Client: Which surface of the target does this nanobody cover?

Consultant: The target is a gammaproteobacterial protein containing the DNA-binding domain of methylated-DNA-[protein]-cysteine S-methyltransferase. The nanobody lies across its N-terminal helix and the neighboring loops.

Client: Here is the target sequence: MTDRTVFYQTLAGIPQGYYTSYGRLADLCGVHVRQVQAWLRTLPRDTELPWFRIINSQRKITEHPGAPRQYQRLAEEGLIPDDRGRFPLDRYWPTSAPAGQNIKETQVRS

And the starting nanobody: QVQLQESGGGLVQAGGSLRLSCAASGTTVSDHNLGWYRQAPGKEREFVATILNTGIINYADSVKGRFTISRDNAKNTVYLQMNSLKPEDTAVYYCAVIILDIGSGGKLTTYWGQGTQVTVSS

Predicted structure:
Amino acid sequence: MTDRTVFYQTLAGIPQGYYTSYGRLADLCGVHVRQVQAWLRTLPRDTELPWFRIINSQRKITEHPGAPRQYQRLAEEGLIPDDRGRFPLDRYWPTSAPAGQNIKETQVRS
Amino acid sequence: QVQLQESGGGLVQAGGSLRLSCAASGTTVSDHNLGWYRQAPGKEREFVATILNTGIINYADSVKGRFTISRDNAKNTVYLQMNSLKPEDTAVYYCAVIILDIGSGGKLTTYWGQGTQVTVSS
Repeated sequence: MTDRTVFYQTLAGIPQGYYTSYGRLADLCGVHVRQVQAWLRTLPRDTELPWFRIINSQRKITEHPGAPRQYQRLAEEGLIPDDRGRFPLDRYWPTSAPAGQNIKETQVRS
Repeated sequence: QVQLQESGGGLVQAGGSLRLSCAASGTTVSDHNLGWYRQAPGKEREFVATILNTGIINYADSVKGRFTISRDNAKNTVYLQMNSLKPEDTAVYYCAVIILDIGSGGKLTTYWGQGTQVTVSS
């Protein structure tokens, strides 16, 4: 199975009402985060893959032209950020992964 | 033709257990993401558990610690072991397989089974 196939399958596997980070997705796929970002940018405009479920390691949406749409898509799934723009920790996927690892780091991984 | 057939539903008292089976034909379960979903009367279908082709497993918060998803590749079957059942678990349970068409840039096709009823009496 190619690295891009693993990326597609993993992205498709993020359940509704959950989200993950670019870094965690990269770790799950065994690739560098820059590759995940590149693959997300090259998704077809009409893709059914849940691109909008990927946010930064601080559990916030990174400012970009699609951010308003991304907020809307997440809100339709019941995902509402707090007043600091952070999405709920209990919806950070996979939920079996230690969420504390990302909290201990001050680096931005996107 | 992809077909999914659920079985193992029924009536059980609260605190009891059931094991659901999803037998697949026309596809290989180890090649795709599969999951269990449920729909109670008057409610939207909700995610219960998924197993990705890579082996990553997900559970809804409401079932964590009580439900276990697994697959048997030799039998081309996915299971949902449901323990410590509650009346709130009463629903029709559906198996789904999500087939990714890489050649179309990631088009997804979801195939659903017919569902199996689970009723948990208080």

Consultant: Numbering runs sequentially along each chain, without an antibody scheme. The binder's CDR2 lies against target Q9, G13, L28 and W93, and its CDR3 against T5, Y8, Q9, A12, E48 and L49. Structures and outcomes here all come from a prediction model's assessment of the interface, not from experiment. Every edit is in the binder, and each variant is compared with the parent sequence, the best design up to that point.

Client: What does I to Y at position 56 do?

Consultant: Predicted affinity decreases. In CDR2, I56 rests against target L28 and W93. The variant has no reliable pose, so poor fit of the larger ring is only a guess.

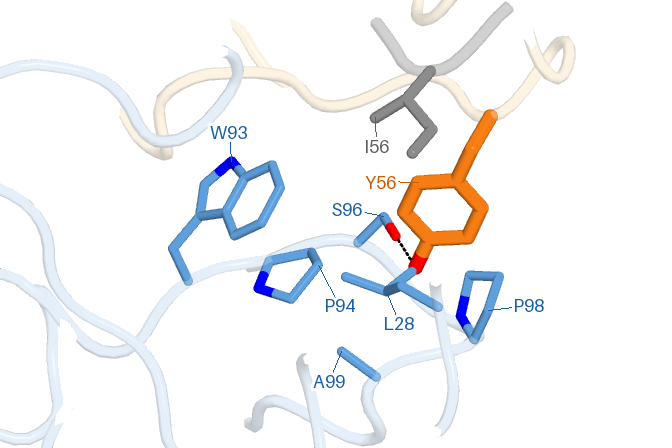
I to Y at position 56 near target L28 and W93, with the old side chain gray, the new one orange and target residues blue. The close-ups each come from a single predicted structure, whose polar contacts are dashed; the text counts only contacts that most of the models share.

Client: And N to V at position 58 with L to Y at position 100?

Consultant: This variant scores below the parent sequence. Binder N58 touches target P15 and hydrogen-bonds to W93, while L100 in CDR3 meets target Y8 and Q9. Valine's side chain cannot hydrogen-bond, but the pose is uncertain and either edit could be responsible.

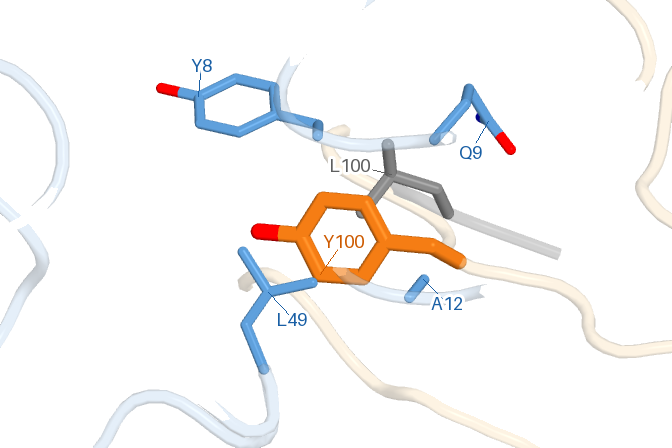
L to Y at position 100, with target Y8, Q9, A12 and L49.

Client: What about G to R at position 105?

Consultant: Computed binding is essentially unchanged. The CDR3 glycine grazes target P44 and T47, whereas arginine settles against P44. Binder D31 gains a backbone hydrogen bond to target Q9, but I102 loses target Y8 and L108 loses its bond to E48. These changes may cancel, and the edit is not kept.

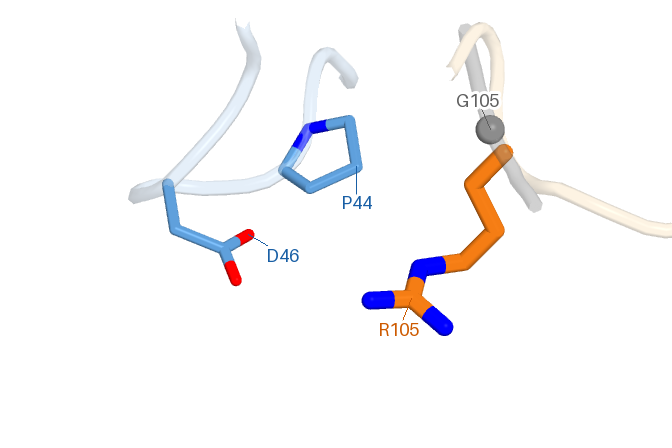
G to R at position 105, with target P44 and D46.

Client: How does I to S at position 56 fare?

Consultant: It is predicted to diminish binding sharply. No dependable pose emerges, but a small polar serine is probably a poor substitute for isoleucine against the hydrophobic target L28 and W93.

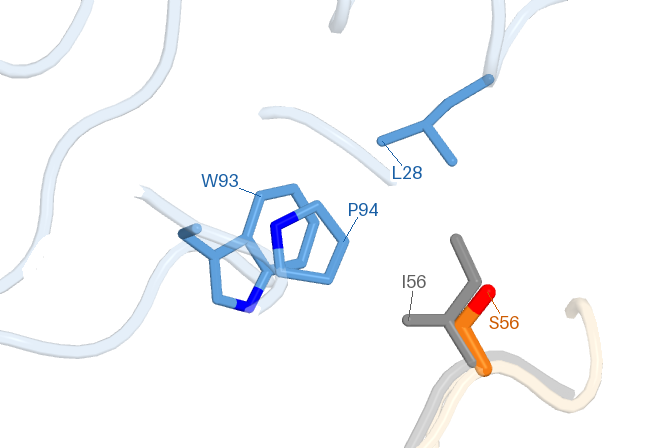
I to S at position 56, laid onto the parent's pose, with target L28, W93 and P94.

Client: Take L to G at position 52 with L to Y at position 108.

Consultant: Computed binding goes far down. Binder L52 covers target G13 and W93, and L108 nestles among target A12, E48 and L49. One edit removes a hydrophobic side chain and the other adds bulk. The resulting pose is too uncertain to interpret.

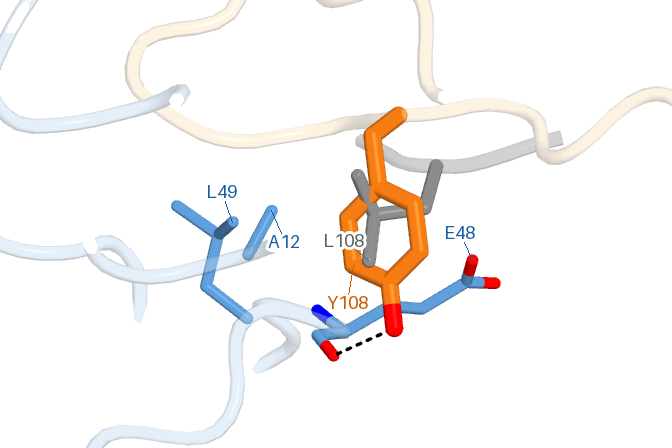
L to Y at position 108, with target A12, E48 and L49.

Client: What of N to S at position 58 with G to D at position 103?

Consultant: Predicted affinity increases greatly, and this becomes the parent sequence. Serine keeps the hydrogen bond to target W93 and trades contact with P15 for P94, so a shorter polar side chain may fit well here. Position 103 in CDR3 has no stable contact before or after. Nearby, binder G105 gains a backbone hydrogen bond to target T47 and K107 meets E48, though L108 leaves L49. Neither edit can be credited alone.

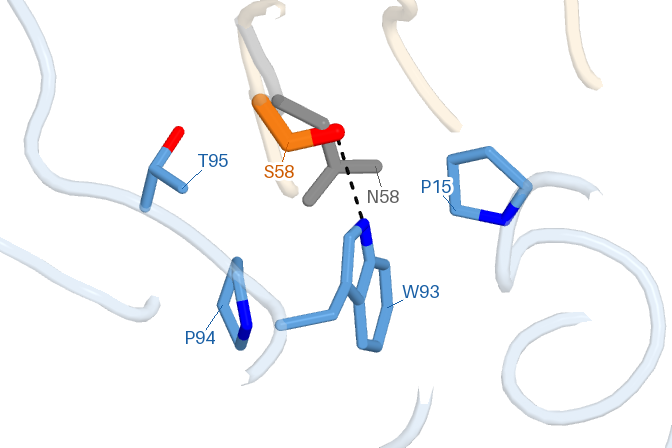
N to S at position 58, the parent laid onto the variant's pose, with target P15, W93, P94 and T95.

Client: And N to Y at position 33?

Consultant: That scores far below the parent sequence. In CDR1, N33 hydrogen-bonds to the backbone of target Q9. Tyrosine instead lies on A12 and G13 and bonds to the G13 backbone. The compact amide's original bond may matter more than the added surface.

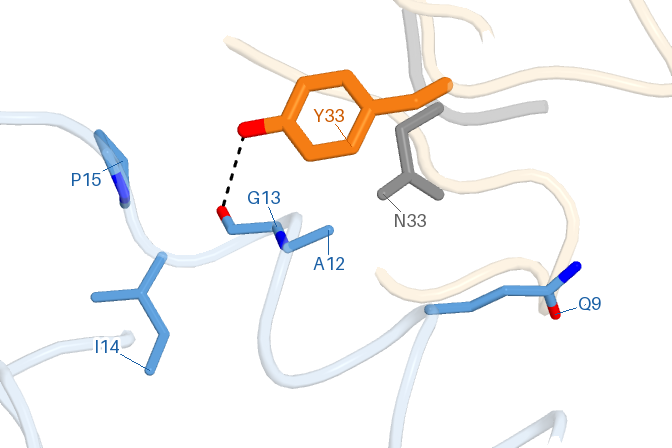
N to Y at position 33, with target Q9, A12 and G13.

Client: How about L to Q at position 52 with G to L at position 55?

Consultant: The pair is expected to reduce affinity substantially. Binder L52 touches target T10, G13 and W93. Glutamine keeps W93 and bonds to the T10 backbone, but gives up G13. Position 55 only skims the target's tail either way, and binder K107 loses target E48. Lost hydrophobic cover over G13 is a plausible cause, though not an isolated one.

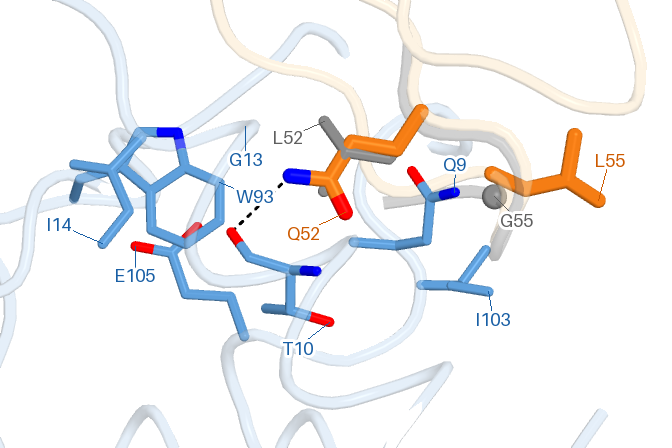
L to Q at position 52 and G to L at position 55, with target T10, G13, W93, I103 and E105.

Client: What happens with N to H at position 53 and L to F at position 108?

Consultant: Computed binding goes down. Histidine keeps the CDR2 contact with target Q9 and adds a hydrogen bond, while phenylalanine keeps target E48 and reaches L49. Binder K107 also forms a salt bridge with target D46, though S58 loses its packing against W93. These mostly added contacts do not explain the decline.

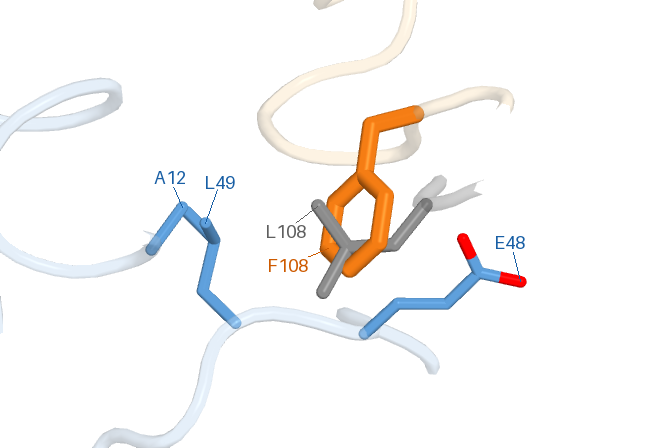
L to F at position 108, with target A12, E48 and L49.

Client: And I to L at position 56 with I to T at position 98?

Consultant: Together they are predicted to boost binding, and both enter the parent sequence. Leucine holds target L28 and W93, dropping isoleucine's contact with target K104. Position 98 in CDR3 makes no lasting contact with either side chain, but binder L108 regains target L49. Leucine's branching may suit its patch, or threonine may act indirectly through the loop.

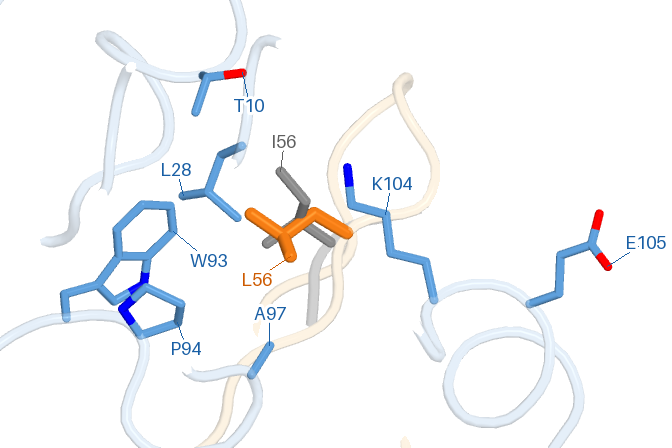
I to L at position 56, with target L28, W93 and K104.

Client: What about L to Y at both positions 56 and 100?

Consultant: Predicted affinity decreases steeply. Y56 keeps target L28 but loses W93, and Y100 keeps target Y8 while swapping Q9 for L49. The binder shifts, and its framework residues D61 and K64 lose hydrogen bonds to target T95. One or both rings may be too bulky for the original seating.

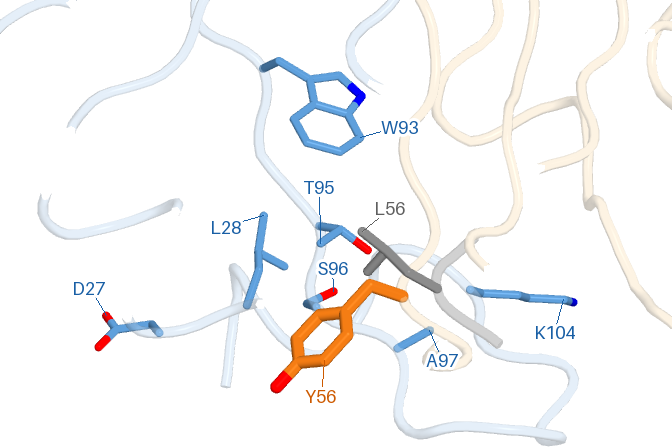
L to Y at position 56, with target L28, W93 and T95.

Client: And L to Y at position 108 alone?

Consultant: It scores below the parent sequence. Tyrosine preserves the backbone hydrogen bond to target E48 and packing against E48 and L49, but misses A12. Binder L52 also loses target G13, and D61 loses T95. Leucine seems to fit between helix and loop better than a flat ring does.

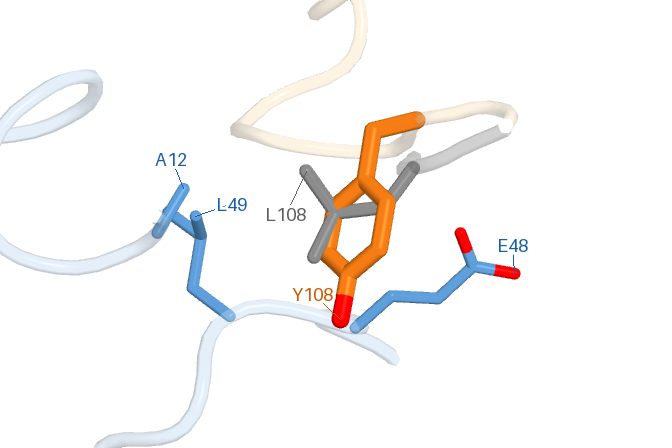
L to Y at position 108, with target A12, E48 and L49.

Client: How do L to F at position 52 and L to M at position 56 fare?

Consultant: Computed binding goes down markedly. The leucines cover target G13, L28 and W93, and the variant cannot be placed with confidence. Both replacements are hydrophobic, which suggests that shape also matters at one or both positions.

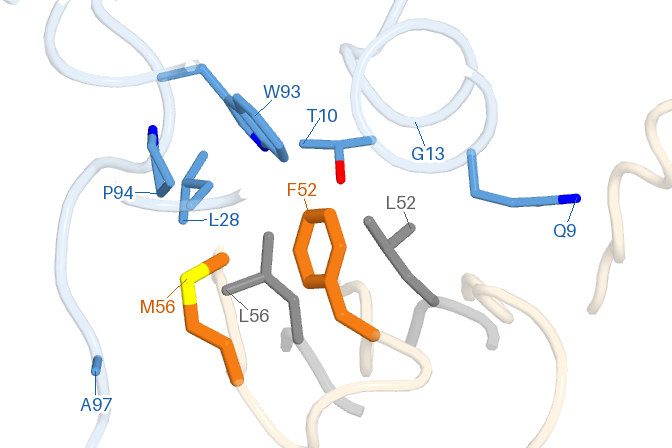
L to F at position 52 and L to M at position 56, with target G13, L28 and W93.

Client: What does N to A at position 53 do?

Consultant: It is expected to enhance affinity, and it joins the parent sequence. Like asparagine, alanine rests on target Q9, but the pose shifts and binder T54 now meets target V6. A small methyl group may let CDR2 settle against the helix without burying a polar amide.

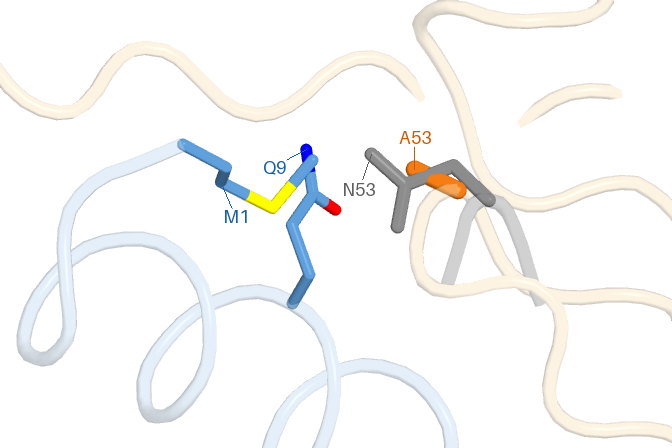
N to A at position 53, with target M1 and Q9.

Client: And D to H at position 31 with G to S at position 106?

Consultant: Predicted affinity holds about level, so neither is kept. Position 31 in CDR1 only brushes target Q9 either way. Serine turns glycine's faint contacts into packing against target P44 and T47 and a backbone hydrogen bond with E48. That may be offset by binder I102 losing target T5 and G105 losing its bond to T47.

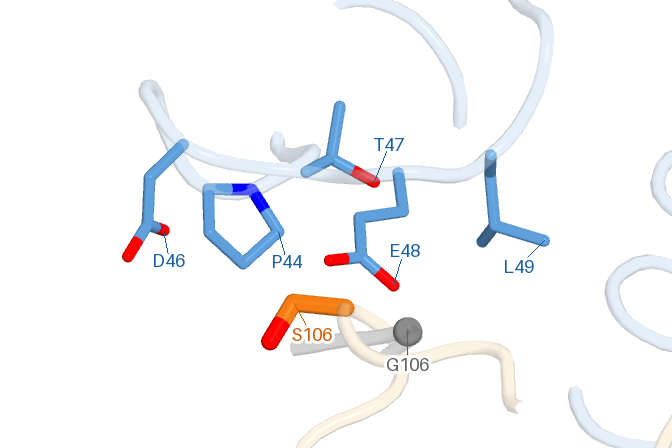
G to S at position 106, with target P44, T47 and E48.

Client: Consider L to Y at position 56 with L to F at position 108.

Consultant: This variant scores well below the parent sequence, by a wide margin. Y56 retains target L28 and W93 and adds P94, while F108 keeps target E48 but loses A12 and L49. In the shifted pose, binder K107 gains a salt bridge to target D46, but L52 loses G13 and K64 its bond to S96. The extra bulk may unseat the binder.

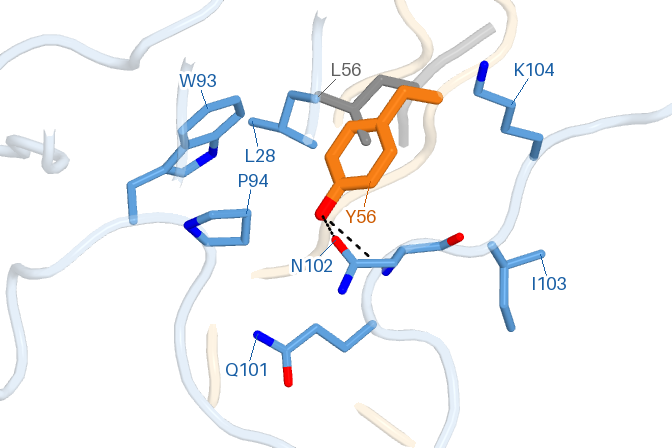
L to Y at position 56, with target L28, W93 and P94.

Client: What about A to S at position 53 with S to R at position 58?

Consultant: They are predicted to diminish binding considerably. S53 hardly reaches target Q9, where alanine packs. R58 lies against target L28 and P94, abandoning serine's hydrogen bond to W93. Despite gains at binder N33 and F47, L56 loses target W93, L52 loses G13 and Y59 loses T95. Arginine may crowd this patch, although the edits cannot be separated.

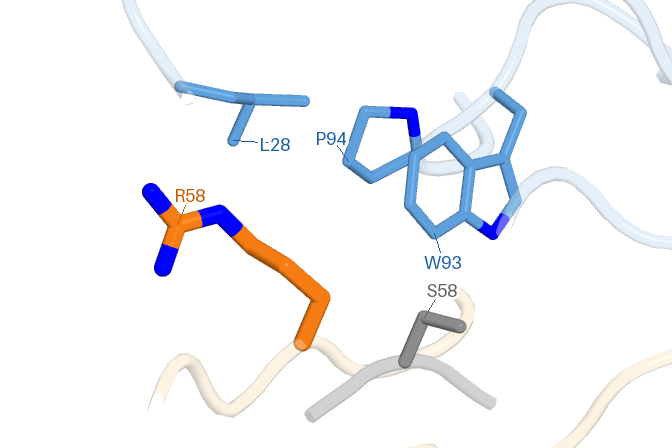
S to R at position 58, with target L28, W93 and P94.

Client: And T to L at position 54?

Consultant: Computed binding goes down a long way. Threonine touches target V6, and leucine adds target M1 and Q107, but binder A53 loses target Q9. Contacts with the probably mobile chain ends seem a poor exchange for sitting close to the helix.

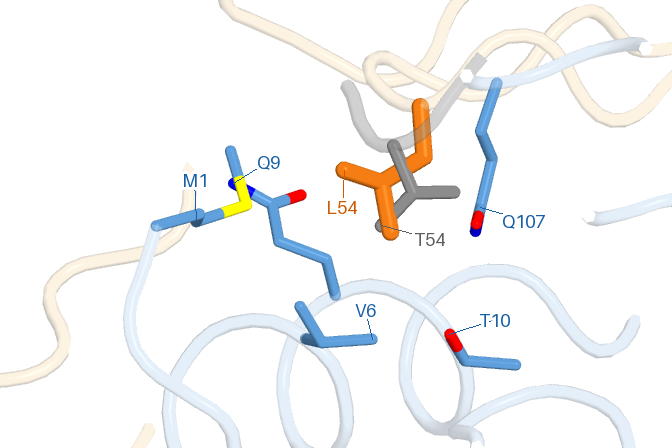
T to L at position 54, with target M1, V6, Q9 and Q107.

Client: What of L to V at position 56 with L to Y at position 108?

Consultant: Predicted affinity decreases. Valine still touches target L28 and W93, but tyrosine again misses target A12. The pose shifts: binder A53 loses target Q9, G105 loses its bond to T47, and D61 loses its bond to T95 and approaches the like-charged D90. Tyrosine alone also scores below its parent, so valine's share is unclear.

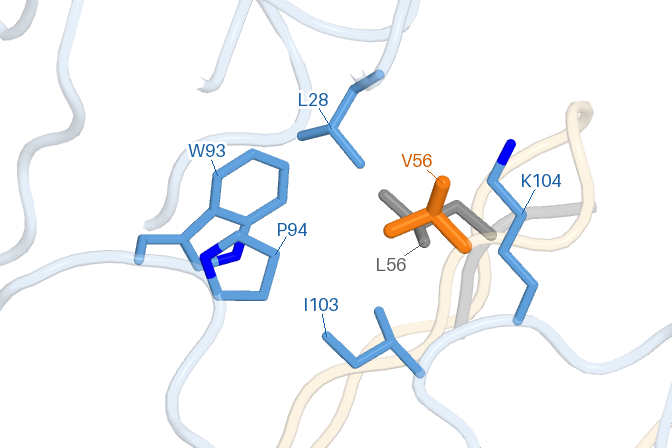
L to V at position 56, with target L28, W93 and P94.

Client: Which design comes out best overall?

Consultant: The one carrying N to A at position 53, I to L at 56, N to S at 58, I to T at 98 and G to D at 103. It scores far above the start, with a confidently predicted interface.

Its sequence is: QVQLQESGGGLVQAGGSLRLSCAASGTTVSDHNLGWYRQAPGKEREFVATILATGLISYADSVKGRFTISRDNAKNTVYLQMNSLKPEDTAVYYCAVTILDIDSGGKLTTYWGQGTQVTVSS

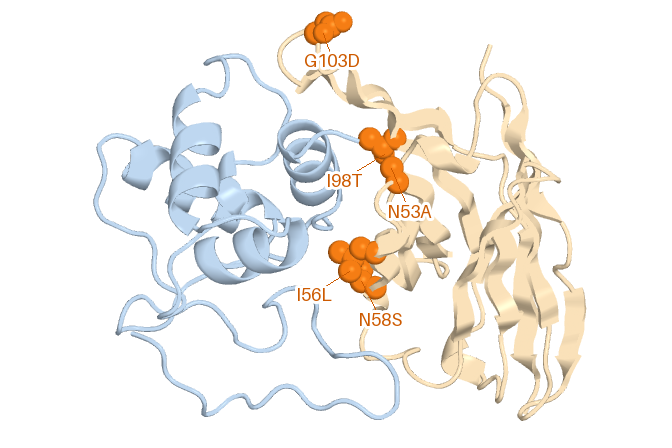
The final complex, with the target pale blue, the binder pale orange and side chains that differ from the start as orange spheres.

Client: So what does this target want from a binder?

Consultant: The predictions favor compact side chains along its helix: binder N33 bonding to the Q9 backbone, A53 against Q9 and T54 against V6. They favor aliphatic cover, with binder L52 over target G13, L56 on L28 and W93, L100 and I102 around Y8, and L108 among A12, E48 and L49. Small, polar S58 bonds to target W93, although it and L56 each arrive with a second edit whose share is unknown.

Around these, binder F47 covers target P15 and Y18, while Y59, D61 and K64 hydrogen-bond to target T95 and S96. Binder positions 31, 105 and 106 appear tolerant.

The predictions disfavor aromatic rings at binder positions 33, 56 and 108, leucine at 54 and serine at 56. Variants replacing L52 or L100, or putting arginine at 58, also score below their parents, always alongside another edit. Above all, they disfavor bulk that adds contacts locally while loosening the rest of the interface.